# Fitting a nanobody to the VapC endonuclease

The site on VapC, a tRNA(fMet)-specific endonuclease from a *Treponema* type II toxin-antitoxin system, posed a mixed chemical problem. Its helices presented leucine, isoleucine and phenylalanine side chains among lysines, arginines and glutamates, so a binder had to cover a greasy surface while accommodating the charges around it. All structures and effects on binding described here were computed, not measured.

Target sequence: MKYFLDTNVIIDALKDKTELLRSHFEKVNSTDIYIPSIVIAELEYGALHSSNYERNKSLYELFIKEFAVIPFDRQCCESYGRIRQKLSEKGLVIGSNDMLIAATSITYSAVLVTHNVREFSRIDGLVVEDWLK

Starting nanobody: QVQLVESGGGLVQAGGSLRLSCAASGFLFSITVNHWYRQAPGKEREWVAAIIPAISIAHYADSVKGRFTISRDNAKNTVYLQMNSLKPEDTAVYYCNVVPGFFDDENYDYWGQGTQVTVSS

Computed backbone of the complex, before any changes:
């Protein structure tokens, strides 16, 4: 089973917020964990926006270097279109980056790991897990 | 107040082993990433190893890969550096560094006072 990490999961892991998050990482093979490229873009912006870019860049780089990166590629574009159209038909609003991350997860038949379950549960066909619970 | 205390340094012959400890004390805190650094006389401080406790993943400088192992005992709030196959060029003061946050407003790292490791030929 492939697990794609949302940005907030990586941030919480780097803060070591709970034993529950650590226990989930221990149960999953690191080779089954992937990081969407959009998530890396969000981490880079977070580091640039922070008061200490070099420190925060070094920290997230330590995390991501152990996992494979999944790009938002041409295949993901079709999933994105369907997601955005369906949400529009329902009058639902979800963040632009979240739609890209969800499209990547659906395209590769992955479980999206996030604590933002309320937002992502609005997307049909997306499997979501919250490792902070 | 958070304090980091390194221990386990000393004099050892080449090929020998030492285990350094870094014990954290003070108020309750969350330790996100633990580092070991070292500084030889007349040289800049250099990074040696890091561990991310949440995912139990360790990283090493090329000069120590295969010889050093970083680990953490979460119950004791203590980080270890097991140093095997020691070489004279490993002679340095070893420092523990704890990064308590990521993107937090607290951009304050904690450093220990260091422990001397001397490797004789």
């Amino acid at each position: 089973m492939k697990y794609f990490l949302d940005t907030n999961v990586i941030i919480d892991a780097l803060k070591d917020k709970t034993e529950l998050l650590r226990s989930h990482f221990e149960k999953v093979n690191s080779t089954d964990i992937y990081i969407p490229s959009i998530v890396i873009a969000e981490l880079e912006y977070g580091a640039l926006h922070s008061s200490n870019y070099e420190r925060n860049k070094s920290l997230y780089e330590l995390f991501i270097k152990e996992f494979a990166v999944i790009p938002f590629d041409r295949q993901c574009c079709e999933s994105y279109g369907r997601i955005r159209q369906k949400l529009s038909e329902k009058g639902l609003v979800i963040g632009s980056n979240d739609m890209l991350i969800a499209a990547t997860s659906i395209t590769y038949s992955a479980v999206l790991v996030t604590h933002n379950v309320r937002e992502f549960s609005r997307i049909d066909g997306l499997v979501v897990e919250d490792w902070l619970k | 107040q958070v304090q980091l205390v390194e221990s386990g340094g000393g004099l050892v012959q080449a090929g020998g082993s030492l285990r350094l400890s870094c014990a954290a004390s003070g108020f309750l805190f969350s330790i996100t990433v633990n580092h070991w650094y070292r500084q030889a006389p007349g040289k800049e401080r250099e990074w040696v190893a890091a561990i991310i406790p949440a995912i139990s993943i360790a990283h090493y400088a090329d000069s120590v890969k295969g010889r050093f192992t970083i680990s953490r005992d979460n119950a004791k709030n203590t980080v270890y550096l097991q140093m095997n196959s020691l070489k004279p060029e490993d002679t340095a003061v070893y420092y523990c560094n704890v990064v308590p946050g990521f993107f937090d407003d607290e951009n304050y790292d904690y450093w220990g006072q260091g422990t001397q490791v001397t490797v004789s030929s």

Numbering runs sequentially along each chain rather than following an antibody scheme. Every substitution was made in the binder, on the best design so far, called the template.

## Design 1

Swapping alanine 50 to arginine, isoleucine 52 to lysine, serine 56 to methionine and valine 99 to methionine gave a weaker predicted binder. No reliable complex emerged. Binder Ile52 had rested against target Leu62 and Phe63, and Val99 against target Leu59. A charge in that greasy region may have been costly.

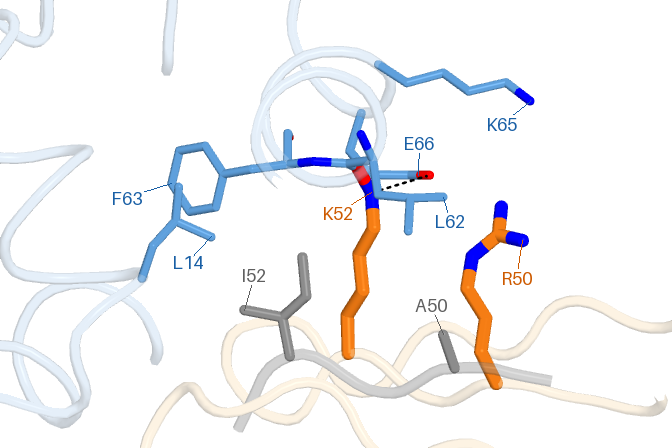
Isoleucine 52 to lysine and alanine 50 to arginine near target Leu62 and Phe63, with old side chains gray, new ones orange and target residues blue. The close-ups each come from a single predicted structure, whose polar contacts are dashed; the description keeps to bonds found in a majority of the models.

## Design 2

With serine 30 to glutamate and phenylalanine 102 to proline, binding probably persisted about unchanged. In CDR1, a hydrogen bond to the target's Lys15 backbone gave way to contact with its Lys17. In CDR3, proline kept target Leu14 and Leu59 and added Lys15, but lost Ile11, Asn56 and Tyr60. The aromatic ring seemed dispensable, and the template stayed.

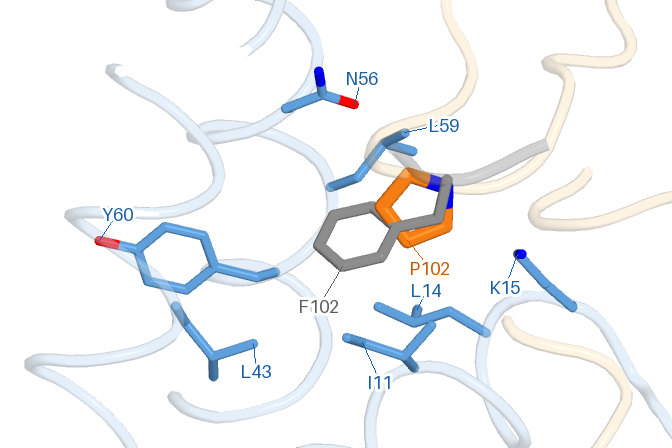
Phenylalanine 102 to proline among target Ile11, Leu14, Lys15, Leu59 and Tyr60.

## Design 3

Changing alanine 54 to threonine, isoleucine 55 to valine, isoleucine 57 to phenylalanine and glycine 101 to alanine left the template the better predicted binder. The variant's placement was uncertain. In the template, Ala54 touched target Ala13, Ile55 met target Phe25, Phe63 and Phe67, and Ile57 met target Glu66 and Phe67. Extra bulk at 54 or 57 may have crowded CDR2.

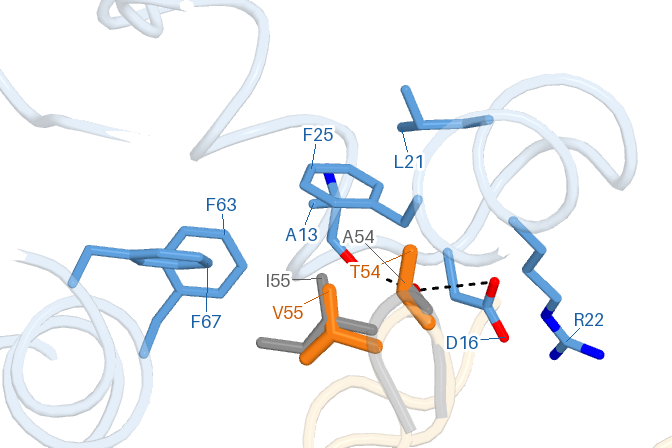
Alanine 54 to threonine and isoleucine 55 to valine near target Ala13, Phe25, Phe63 and Phe67.

## Design 4

Isoleucine 57 to glycine with phenylalanine 102 to valine helped predicted binding. Glycine gave up target Phe67 and only grazed Glu66, which binder Ile55 now contacted. Valine lost target Tyr60 but kept Ile11, Leu14, Asn56 and Leu59, and its backbone hydrogen-bonded to that of Leu14. Smaller side chains perhaps let the loops settle closer. This became the template.

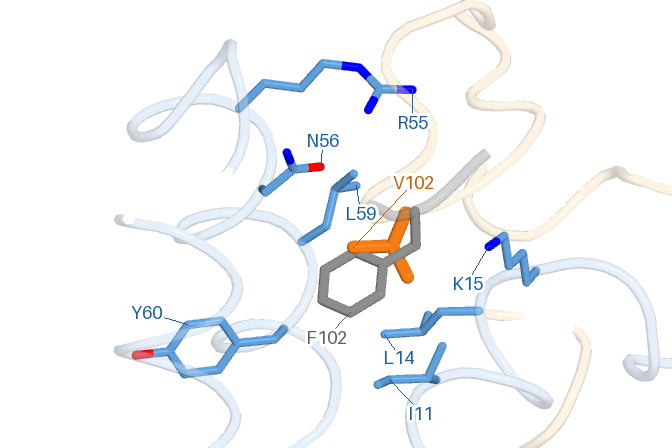
Phenylalanine 102 to valine beside target Ile11, Leu14, Asn56 and Leu59.

## Design 5

For isoleucine 55 to glutamine with aspartate 109 to asparagine, predicted affinity fell sharply. The complex could not be placed confidently. Asparagine lacked the charge behind Asp109's salt bridge to target Arg55, and a long, flexible amide may have suited the target phenylalanines poorly.

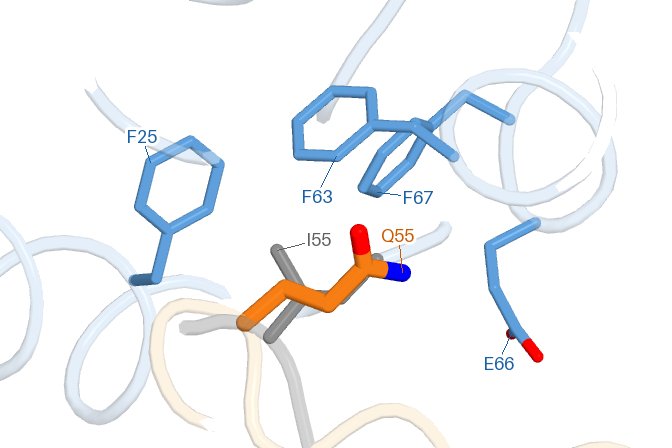
Isoleucine 55 to glutamine facing target Phe25, Phe63, Glu66 and Phe67.

## Design 6

Valine 33 to isoleucine with aspartate 109 to glycine signalled a possible affinity loss. No dependable binding geometry was found. Isoleucine added bulk where Val33 already touched target Leu59, and glycine again removed the partner of target Arg55. Either could have been responsible.

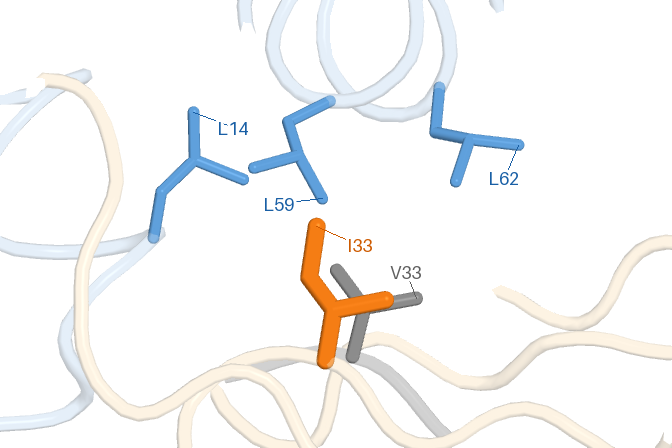
Valine 33 to isoleucine near target Leu14, Leu59 and Leu62.

## Design 7

Swapping isoleucine 52 to glutamate, proline 53 to isoleucine, isoleucine 55 to methionine and phenylalanine 103 to leucine gave a far weaker predicted binder. Its position was unresolved. Binder Phe103 had nestled among target Ile11, Leu43, Gly46, Ala47 and Asn56, a space leucine might underfill. A carboxylate beside target Leu62 and Phe63 was another plausible cost.

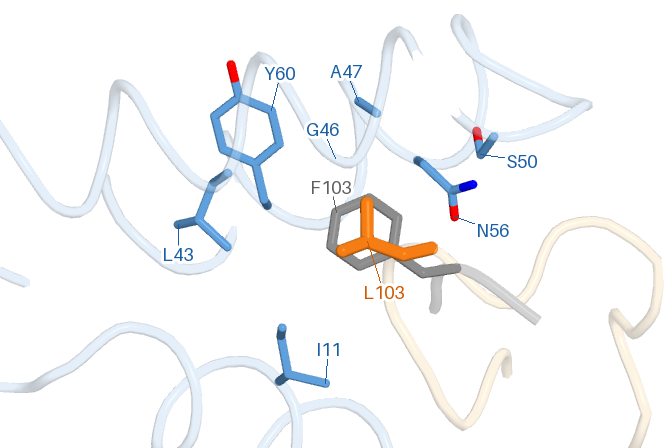
Phenylalanine 103 to leucine among target Ile11, Leu43, Gly46, Ala47 and Asn56.

## Design 8

With isoleucine 52 to asparagine, alanine 54 to arginine, proline 100 to glutamine and aspartate 109 to glutamine, binding probably deteriorated greatly. No trustworthy complex formed. The design made hydrophobic position 52 polar, put a long cation where alanine had met target Ala13 and Thr18, and neutralized the partner of target Arg55. These effects could not be separated.

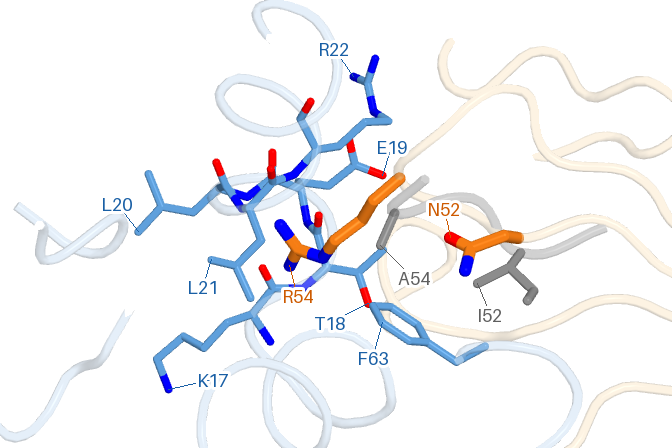
Alanine 54 to arginine and isoleucine 52 to asparagine, laid onto the template's pose near target Thr18, Arg22 and Phe63.

## Design 9

Once phenylalanine 29 to leucine and isoleucine 55 to threonine went in, the template was far outperformed in predicted binding. Neither residue at 29 touched the target steadily. Thr55 kept isoleucine's contacts with target Phe25, Phe63, Glu66 and Phe67 and added a hydrogen bond to Glu66. Its methyl and hydroxyl plausibly suited this boundary between rings and charge: valine had lacked the hydroxyl, while glutamine and methionine were longer. CDR1 contacts also shifted, so Leu29 may have contributed indirectly. Both substitutions entered the template.

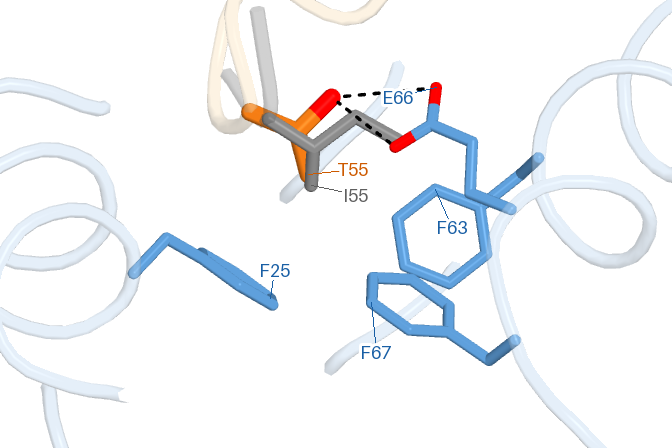
Isoleucine 55 to threonine beside target Phe25, Phe63, Glu66 and Phe67.

## Design 10

Alanine 54 to valine with tyrosine 108 to lysine hurt predicted binding. Valine still touched target Ala13, Thr18 and Phe25 but lost alanine's backbone hydrogen bond to Ala13, suggesting that a larger group held the loop away. Position 108 made no lasting contact in either form.

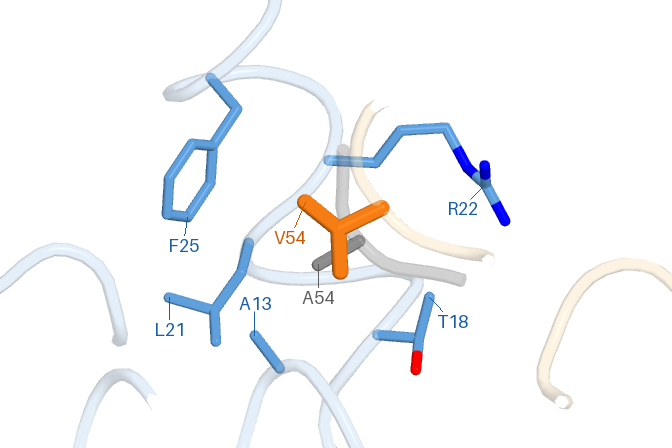
Alanine 54 to valine against target Ala13, Thr18 and Phe25.

## Design 11

For valine 33 to alanine with asparagine 107 to glutamate, predicted affinity decreased. Alanine only brushed target Leu14 and Leu59, which valine had covered, and binder Val99 also lost Leu59. Glu107, like asparagine, scarcely reached target Arg55, so the lost packing apparently went uncompensated.

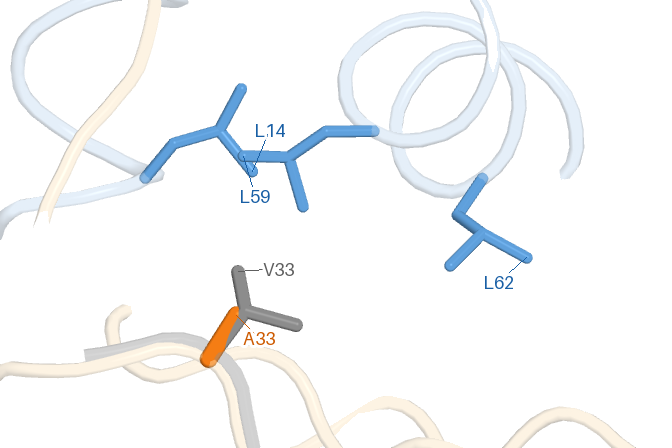
Valine 33 to alanine near target Leu14 and Leu59.

## Design 12

Proline 100 to threonine with aspartate 105 to proline appeared neutral for predicted affinity. Both positions lost marginal contact with target Lys15, and the Pro105 backbone hydrogen-bonded to target Ser51. Target Arg55 gained hydrogen bonds from binder Tyr37 and Asn97 but lost one from Gly101. Gains and losses seemingly balanced, and the template stayed.

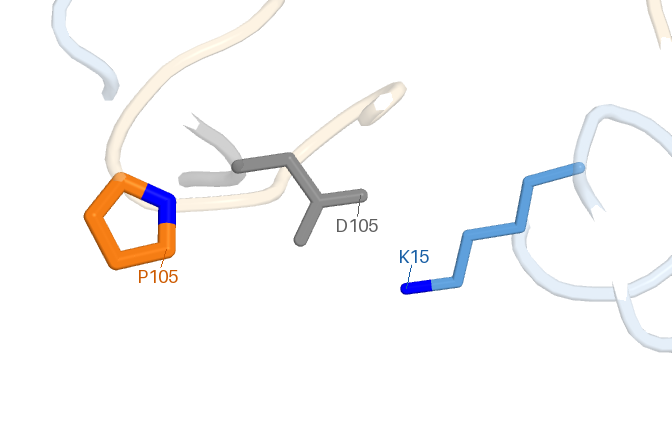
Aspartate 105 to proline near target Lys15.

## Design 13

Swapping proline 100 to phenylalanine and glycine 101 to glutamate gave a weaker predicted binder. Glu101 kept the backbone hydrogen bond to target Arg55 and added a salt bridge to Lys15, while Phe100, like proline, merely skimmed that lysine. The contacts did not explain the decline.

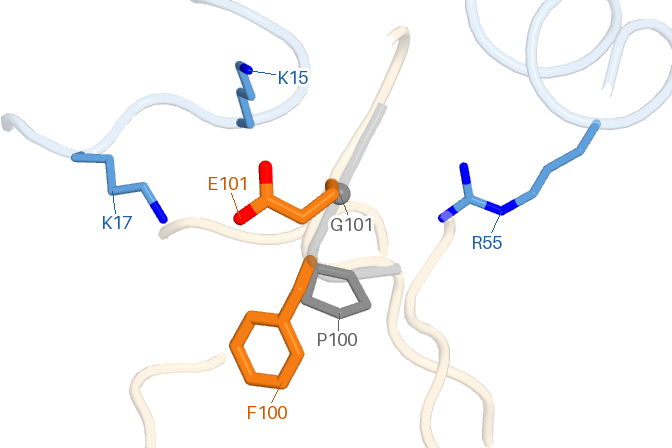
Glycine 101 to glutamate and proline 100 to phenylalanine near target Lys15, Lys17 and Arg55.

## Design 14

With alanine 54 to glutamine and aspartate 104 to serine, binding probably deteriorated greatly. The variant found no convincing placement. Binder Asp104 had only grazed target His49 and Ser50, whereas Ala54 had fitted closely against target Ala13, Thr18 and Phe25. Crowding at 54 was the likelier cause.

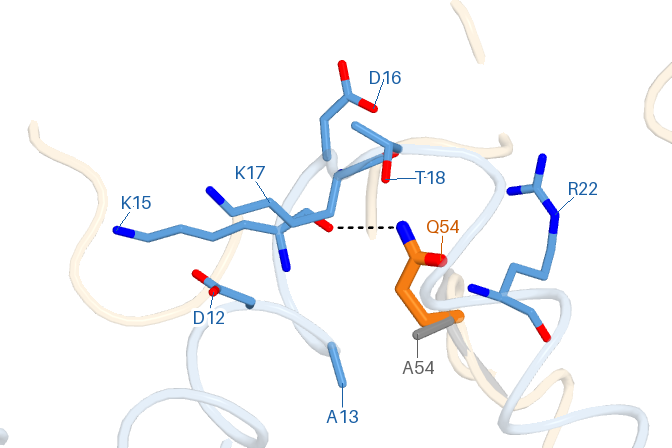
Alanine 54 to glutamine near target Ala13, Asp16, Thr18 and Arg22.

## Design 15

Changing glycine 101 to alanine and valine 102 to isoleucine left the template the better predicted binder. Isoleucine extended valine's reach to target Ile11, Asn56 and Tyr60 and made a backbone hydrogen bond with Leu14. However, position 101 lost its hydrogen bond to target Arg55, and binder Val33, Ile52 and Pro53 lost Leu14. A local gain may have displaced the neighboring loops.

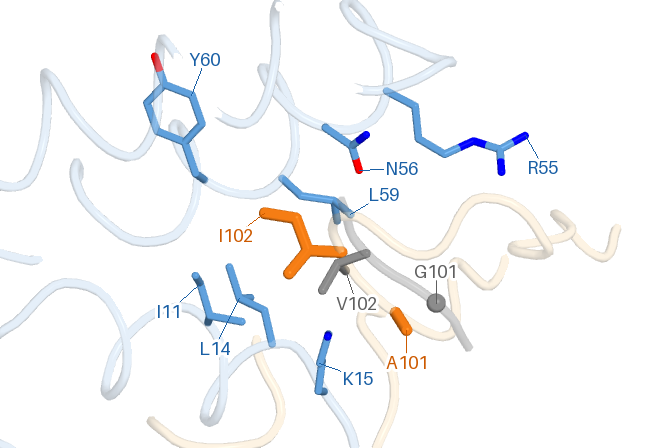
Valine 102 to isoleucine and glycine 101 to alanine near target Leu14, Arg55, Leu59 and Tyr60.

## Design 16

Isoleucine 52 to tryptophan with glycine 57 to tyrosine severely hurt predicted binding. No credible complex remained. Ile52 had fitted against target Leu14 and Leu62, with Gly57 just brushing target Glu66. The large rings probably overfilled this region.

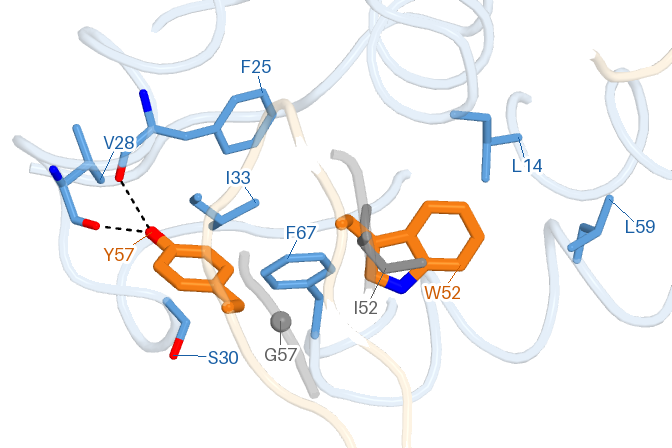
Isoleucine 52 to tryptophan and glycine 57 to tyrosine near target Leu14, Phe25, Leu59 and Phe67.

## Design 17

For valine 33 to alanine, proline 53 to alanine, proline 100 to threonine and asparagine 107 to glutamate, predicted affinity increased. Both alanines gave up contact with target Leu14, which binder Thr32 took up. The Thr100 backbone hydrogen-bonded to target Arg55. Glu107 now formed a salt bridge with that arginine and hydrogen bonds to target Asn52 and Asn56. Its pairing with Ala33 had fared worse in design 11, so removing the prolines perhaps freed the loops to bring it within reach. All four substitutions were kept.

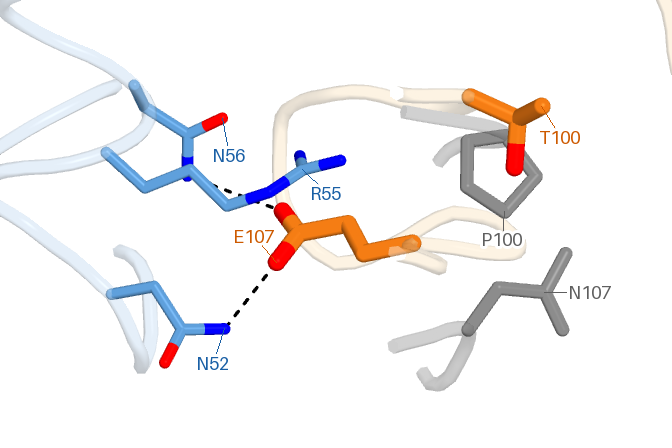
Asparagine 107 to glutamate and proline 100 to threonine beside target Asn52, Arg55 and Asn56.

## The resulting complex

Design 17 was the best overall, with a confidently modelled interface and far better predicted binding than the start. It carried Leu29, Ala33, Ala53, Thr55, Gly57, Thr100, Val102 and Glu107.

Final sequence: QVQLVESGGGLVQAGGSLRLSCAASGFLLSITANHWYRQAPGKEREWVAAIIAATSGAHYADSVKGRFTISRDNAKNTVYLQMNSLKPEDTAVYYCNVVTGVFDDEEYDYWGQGTQVTVSS

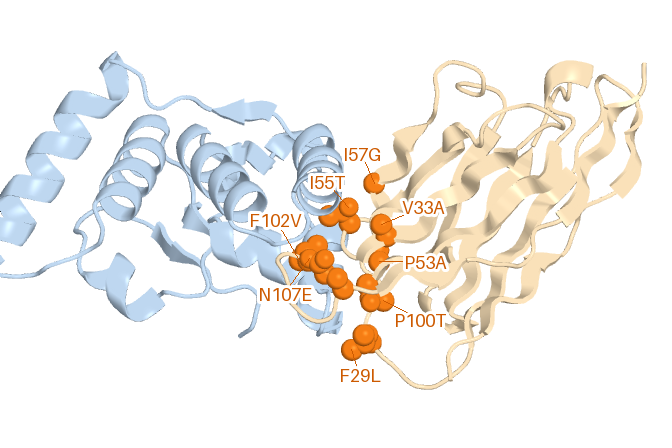
The final complex, with the target pale blue, the binder pale orange and side chains differing from the start as orange spheres.

## What the target wants from a binder

Because substitutions came in groups, these preferences are inferences. The predictions favored moderate aliphatic side chains, binder Ile52, Val99 and Val102, over the surface formed by target Leu14, Leu59 and Leu62, with Phe103 beside target Ile11, Leu43 and Ala47. At position 55 they favored threonine, which could both touch the target's phenylalanines and hydrogen-bond to its Glu66.

Around target Arg55, they favored acidic side chains at binder 109 and, where the loop could reach, 107, with Thr100 and Gly101 offering backbone hydrogen bonds. The predictions disfavored designs that enlarged Ala54 or Gly101, put an aromatic ring at 57, made 52 polar or bulky, or removed the charge at 109.